Target, endo-1,4-beta-xylanase from Panaeolus cyanescens: MQLVSLLITTLLSASASLASPAGSKLVSRASTPNSYGVSNGFYYRWWTDGQGHSNATYTNGPGGSYTVDWTNSQGDLYGGKGWATSSPTRVAHYEGTFQPNGNAYLSLYGLNKSPYGDYRVLESYGTYNPTDYYPILGQVTCDGATYDVIDIIRYPEGLEPIIHQFYSVRNPKLPNGYVEGSIDLACHLAGWASLGLNVEVDTAYWQVVITEGYSSSGYSNITIS

Starting nanobody (VHH): EVQLVESGGGLVQAGGSLRLSCAASGRTFDINIMGWFRQAPGKERTFVARITWLGGDTYYADSVKGRFTISRDNAKNTVYLQMNSLKPEDTAIYYCAALELGGFKPEFNYWGQGTQVTVSS

The predicted pose of the binder on its target:
């Protein structure tokens, strides 16, 4: 019987037996702390929503590579590499492994200045396909693939402010396992404009090829260029 | 990891002015939107104004347009609400809140404890 006390409450053992009160906290594998910076010339971000139940490890690798390994995580997380400032003409190349187990995304991610919010060119996903829940506004063809376009409008606190989350969702998605592709963002922007969605990229903000997870497990090992 | 502290509330006569401040601390790099909300006695909390952190774009509830101005000082990690031409219906607890993009569902995850504004007729 292992007695490890991370003291929080009544399990307080004053002469507690032989072990510190780190027990319950010991069995919870803490996620890699949130961070951002530059790794081998690439901007990176790693973030969890702070629910304290995630078991997630983010690791920067050589060049443009990164890994995310998460198991039975709770809540929301993302990690990836790319650029500290966005370009609307970005052509992002990626290659590696994307192995979701549950709700997860692999995408090019950035922020919109107008309409305010963010965008994703979604190359693959796990169990949650956003086109199952939101109206498809049309399709675009980029990089030899067809993408369904959606605009998810969010009302934090049930009212204002309004946030637009634009998606190009690859149909079909890249299969689990080995993934490789190029994302020509200018192509998607032009395609969205042809559907009446005039999206201005926020060039002051970062732009990454990102792995996301939501209350799930998974593994990704992605190299961008 | 972000903490928000409001200040500047108080009692003021109708037609008067107040300036609220909201100081942010901690990991403020991740904030995308700062907002002001208010809760009148017995009512639900409602939106007042918001400002984007980097771009400085503002938006206001119809009930405060032309009277209230949201602004920011990034060097001090502080957002302000200048309230002019105050009316008794502006009486409420005013809350500062912060939102981060990047996750699946953007939400206001960080809230201050509020500052009371009372407008006497």

The site spans the target's strands and neighbouring loops. The binder's CDR3 sets Leu101 against target Leu111, Tyr116 and Ile163, and Phe104 against target Asp76, Tyr105, Glu212 and Tyr214. CDR1 reaches target Asn34, Tyr36 and Arg45, CDR2 meets target Tyr116 and Tyr205, and the framework leans on the target loop around Glu157.

Numbering is sequential along each chain. Every structure and binding effect here is computed, not measured. Each design is compared with the template, meaning the best sequence so far, initially the starting nanobody.

With Trp53Met/Glu100Trp, predicted affinity falls. In CDR3, Trp100 rests against target Trp47 but loses the hydrogen bond glutamate makes there, and the backbone bond from binder Gly102 to target Tyr109 also goes. In CDR2, Met53 gives up a faint contact with target Tyr205. The lost polar contacts are plausible causes, though neither substitution is isolated.

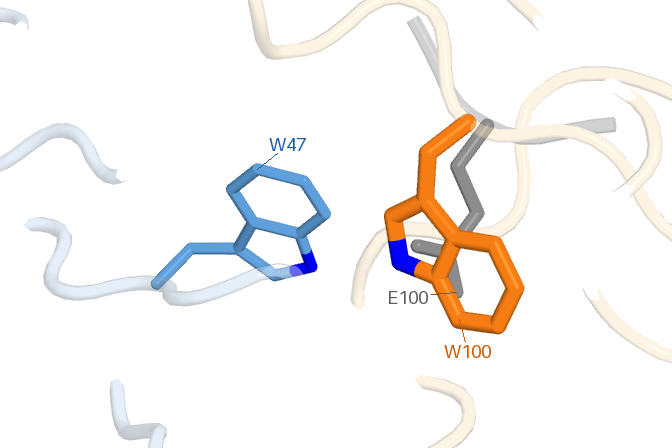
Glu100Trp beside target Trp47, with the old side chain gray, the new one orange and target residues blue. Here and below, any dashes link polar atoms that lie close in one sampled model; the discussion ignores those that don't recur across predictions.

Pro106Ser lowers predicted affinity. This CDR3 proline nestles against target Arg154, Ile163 and Gln165, whereas serine offers only a hydrogen bond to Gln165. That probably repays too little of the ring's nonpolar contact and its restraint on the loop.

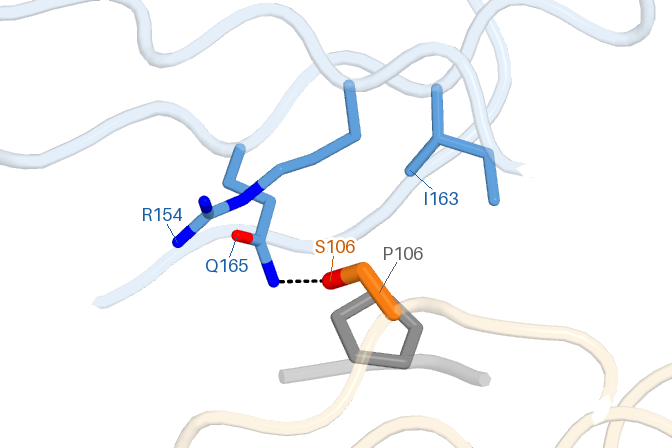
Pro106Ser with target Arg154, Ile163 and Gln165.

For Asp30Gln/Leu99Phe, predicted affinity falls sharply. In the template, CDR1 Asp30 forms a salt bridge with target Arg45, and CDR3 Leu99 touches target Pro156 and Ile163. Removing the charge or crowding that patch could each hurt, but this design cannot be placed reliably, so its contacts offer no explanation.

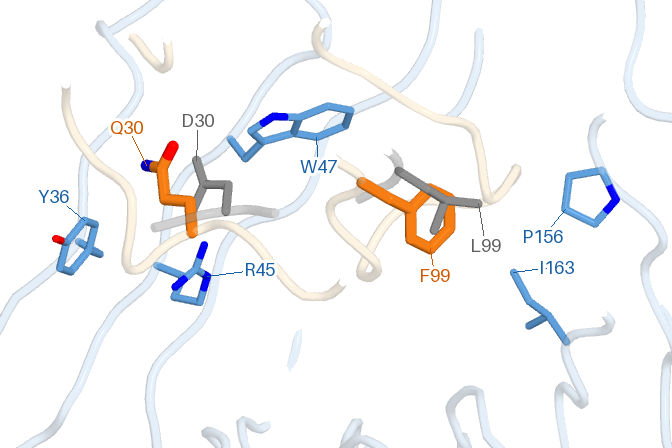
Asp30Gln/Leu99Phe with target Tyr36, Arg45, Trp47, Pro156 and Ile163.

Glu100Asp/Phe104Met brings a fall in predicted affinity. Binder Asp100 still hydrogen-bonds to target Trp47. Met104 occupies much the same pocket as phenylalanine but loses a backbone bond to target Arg154, while the bond to target Tyr109 shifts from binder Gly102 to Leu101. A flexible thioether may fill the pocket less well than a ring, although the shorter acid could also contribute.

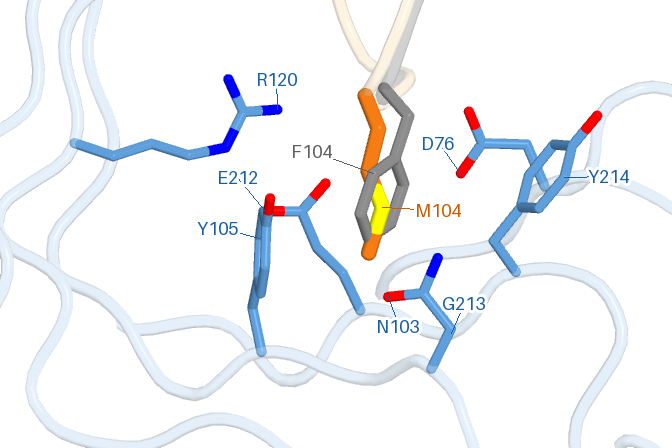
Phe104Met among target Asp76, Asn103, Tyr105, Arg120, Glu212, Gly213 and Tyr214.

Asn32Asp/Asn109Arg raises predicted affinity and becomes the template. CDR1 position 32 trades a backbone bond to target Tyr116 for a hydrogen bond to target Tyr205. In CDR3, where Asn109 has no stable partner, arginine reaches target Trp47, possibly benefiting from the attraction between a cation and an aromatic ring. The gain comes despite losing the bond from binder Gly102 to target Tyr109, and this design alone cannot divide the credit.

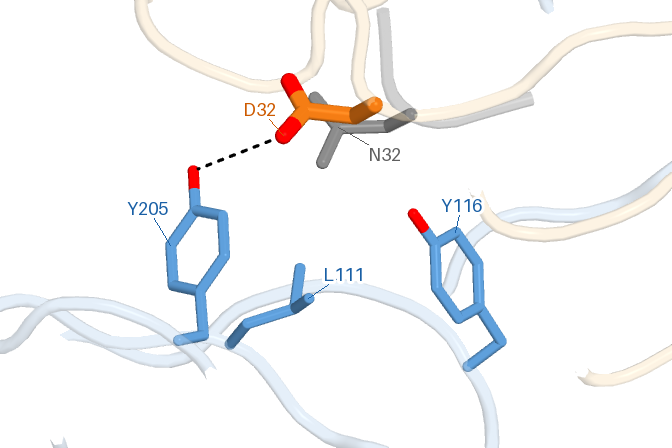
Asn32Asp with target Leu111, Tyr116 and Tyr205.

With Leu101Tyr/Phe104Ser, predicted affinity drops steeply. Binder Tyr101 keeps leucine's neighbours and adds target Asp118. Ser104 makes backbone hydrogen bonds to target Gln165 and Glu212 but gives up all the ring's packing. An emptied pocket is the likelier cause, though tyrosine's extra bulk may matter too.

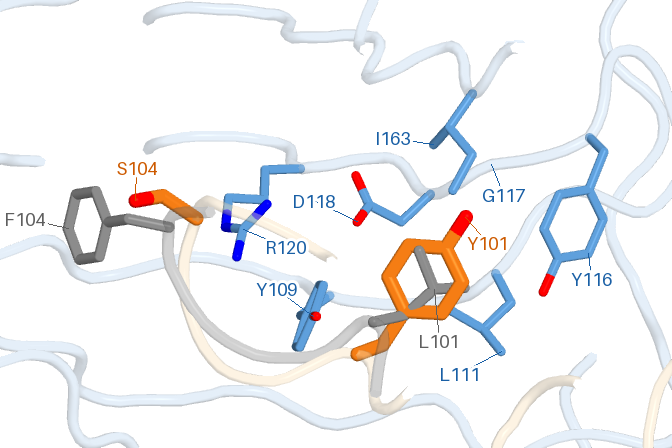
Leu101Tyr/Phe104Ser with target Tyr109, Leu111, Tyr116, Gly117, Asp118, Arg120 and Ile163.

Glu100Tyr sends predicted affinity far down. Like tryptophan earlier, tyrosine touches target Trp47 without hydrogen-bonding to it. A new salt bridge from binder Arg109 to target Asp49 does not compensate, suggesting that position 100 suits an acid better than a bulky ring.

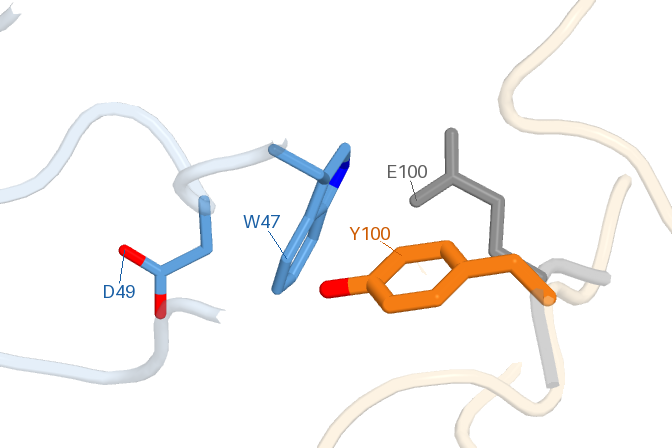
Glu100Tyr beside target Trp47 and Asp49.

Leu54Ile leaves predicted affinity essentially unchanged, and the template keeps leucine. Both CDR2 side chains lie against target Tyr205, with isoleucine also meeting target Ala204. Either hydrophobic shape seems to serve.

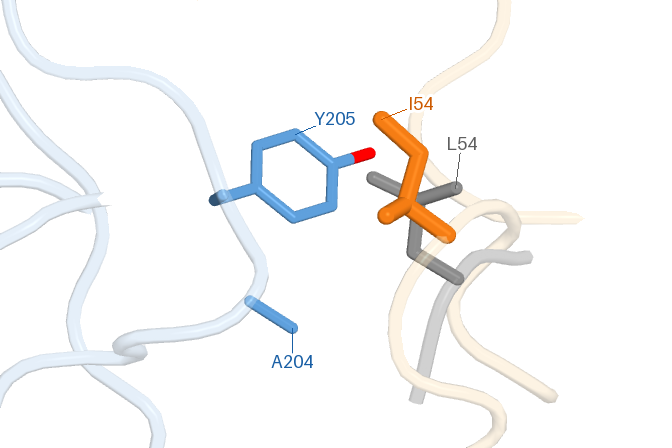
Leu54Ile beside target Ala204 and Tyr205.

Phe108Tyr makes predicted affinity fall. The CDR3 ring stays against target Pro156 and Glu157 but loses Pro161, and the returning bond from binder Gly102 to target Tyr109 is not enough to offset the change. The added hydroxyl may sit poorly in this proline-lined patch.

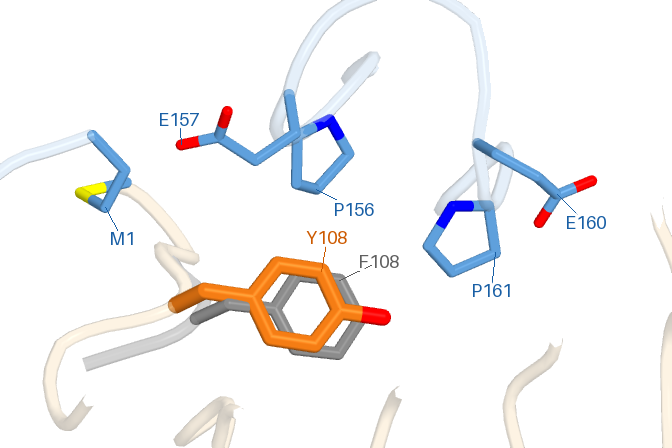
Phe108Tyr with target Pro156, Glu157, Glu160 and Pro161.

On the reversion Arg109Asn, predicted affinity falls heavily. The shorter side chain no longer reaches target Trp47, and binder Tyr59 loses its hydrogen bond to target Glu160. Since binder Asp32 stays, this isolates arginine as an important part of the template.

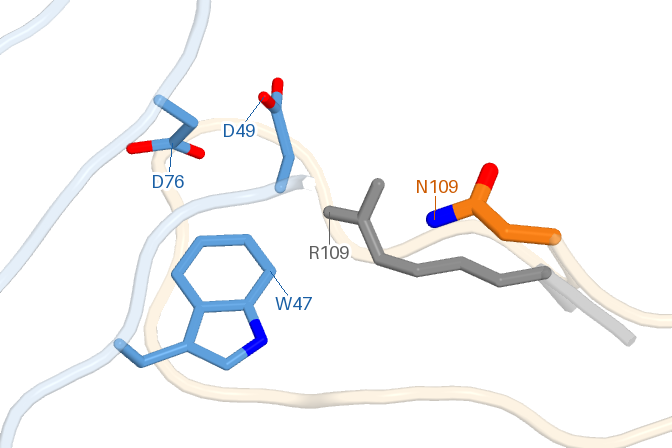
Arg109Asn with target Trp47, Asp49 and Asp76.

Phe104His/Arg109Leu produces a large fall in predicted affinity. Binder His104 holds on to target Asp76 but leaves the rest of the pocket, and Leu109 finds no lasting partner in place of target Trp47. Both the smaller, more polar ring and the missing arginine are plausible contributors.

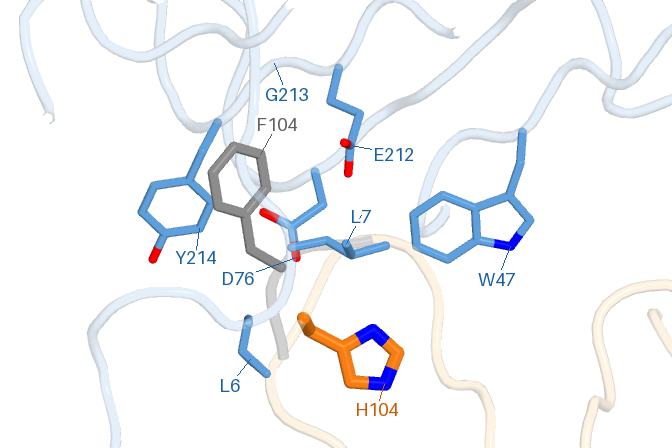
Phe104His with target residues including Trp47, Asp76, Glu212, Gly213 and Tyr214.

With Leu54Asp, predicted affinity falls. Aspartate loses leucine's contact with target Tyr205 and gains no stable replacement. Given that isoleucine is tolerated, this position appears to need nonpolar surface against the target's ring.

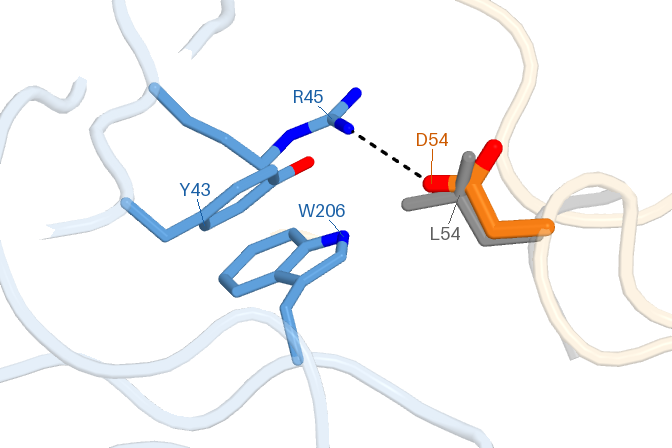
Leu54Asp, with the old binder laid onto the new pose and target Tyr43, Arg45 and Trp206 drawn.

For Ile33Ala, predicted affinity rises, and the substitution joins the template. CDR1 Ile33 presses against target Tyr116, while alanine only grazes it. However, binder Arg50 and Leu99 now both meet that tyrosine, and binder Arg109 contacts target Asp49. Trimming one side chain may let its neighbours settle closer.

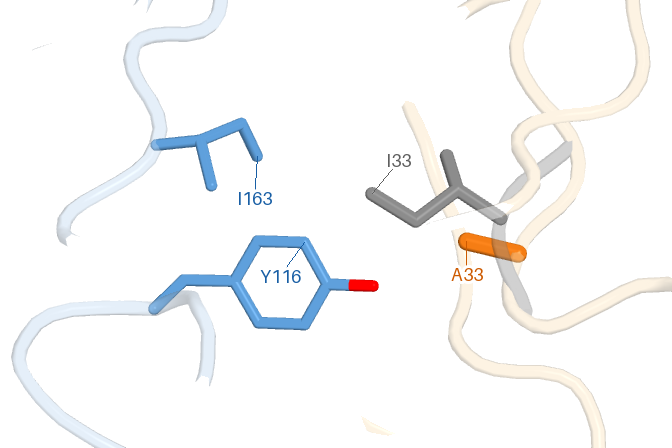
Ile33Ala with target Tyr116 and Ile163.

Asp57Arg lowers predicted affinity. CDR2 Asp57 forms a salt bridge with target Lys113 while sitting near the like-charged target Asp202. Arginine pairs with Asp202 instead but remains against Lys113, so the reversal probably just exchanges one repulsion for another, with a less favourable fit.

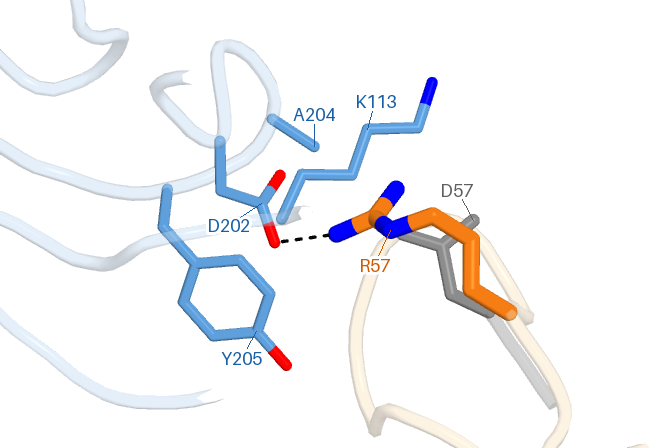
Asp57Arg with target Lys113, Asp202, Ala204 and Tyr205.

When Arg109Asn is made on the Ala33 template, predicted affinity falls again, though less steeply. Here arginine lies against target Asp49, and asparagine makes no lasting contact. Reach and positive charge seem useful in both backgrounds.

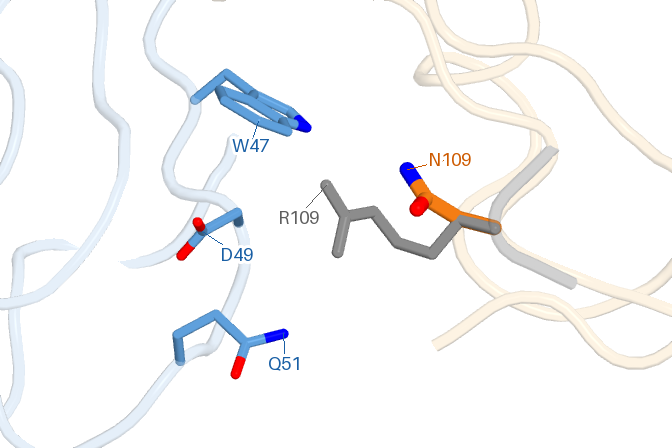
Arg109Asn with target Trp47, Asp49 and Gln51.

The best design overall is Asn32Asp/Ile33Ala/Asn109Arg, with a confidently modelled interface and predicted affinity far above the start: EVQLVESGGGLVQAGGSLRLSCAASGRTFDIDAMGWFRQAPGKERTFVARITWLGGDTYYADSVKGRFTISRDNAKNTVYLQMNSLKPEDTAIYYCAALELGGFKPEFRYWGQGTQVTVSS

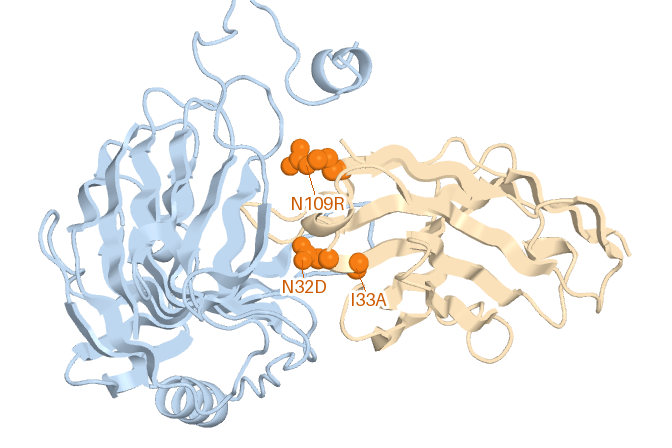
The final complex, with the target pale blue, the binder pale orange and the side chains of Asn32Asp/Ile33Ala/Asn109Arg as orange spheres.

The predictions favor a binder whose CDR3 carries the interface with well-fitted nonpolar side chains: Phe104 in the pocket by target Tyr105 and Tyr214, Pro106 against target Arg154 and Ile163, and Phe108 against target Pro156 and Pro161. Binder Leu99 and Leu101 cover the region around target Tyr116, though neither is tested alone. Position 109 does best with a long, positive arginine near target Trp47 and Asp49. Binder Glu100 is worth keeping, although the final contacts do not explain why.

Outside CDR3, the predictions favor a small residue at binder position 33, leucine or isoleucine at 54 against target Tyr205, and an acid at 57 facing target Lys113. Binder Asp32 is compatible, but its own benefit is unproven. They argue against aromatics at 100, small or polar replacements at 104 and 106, a hydroxyl on the ring at 108, shorter neutral residues at 109, an acid at 54 and charge reversal at 57.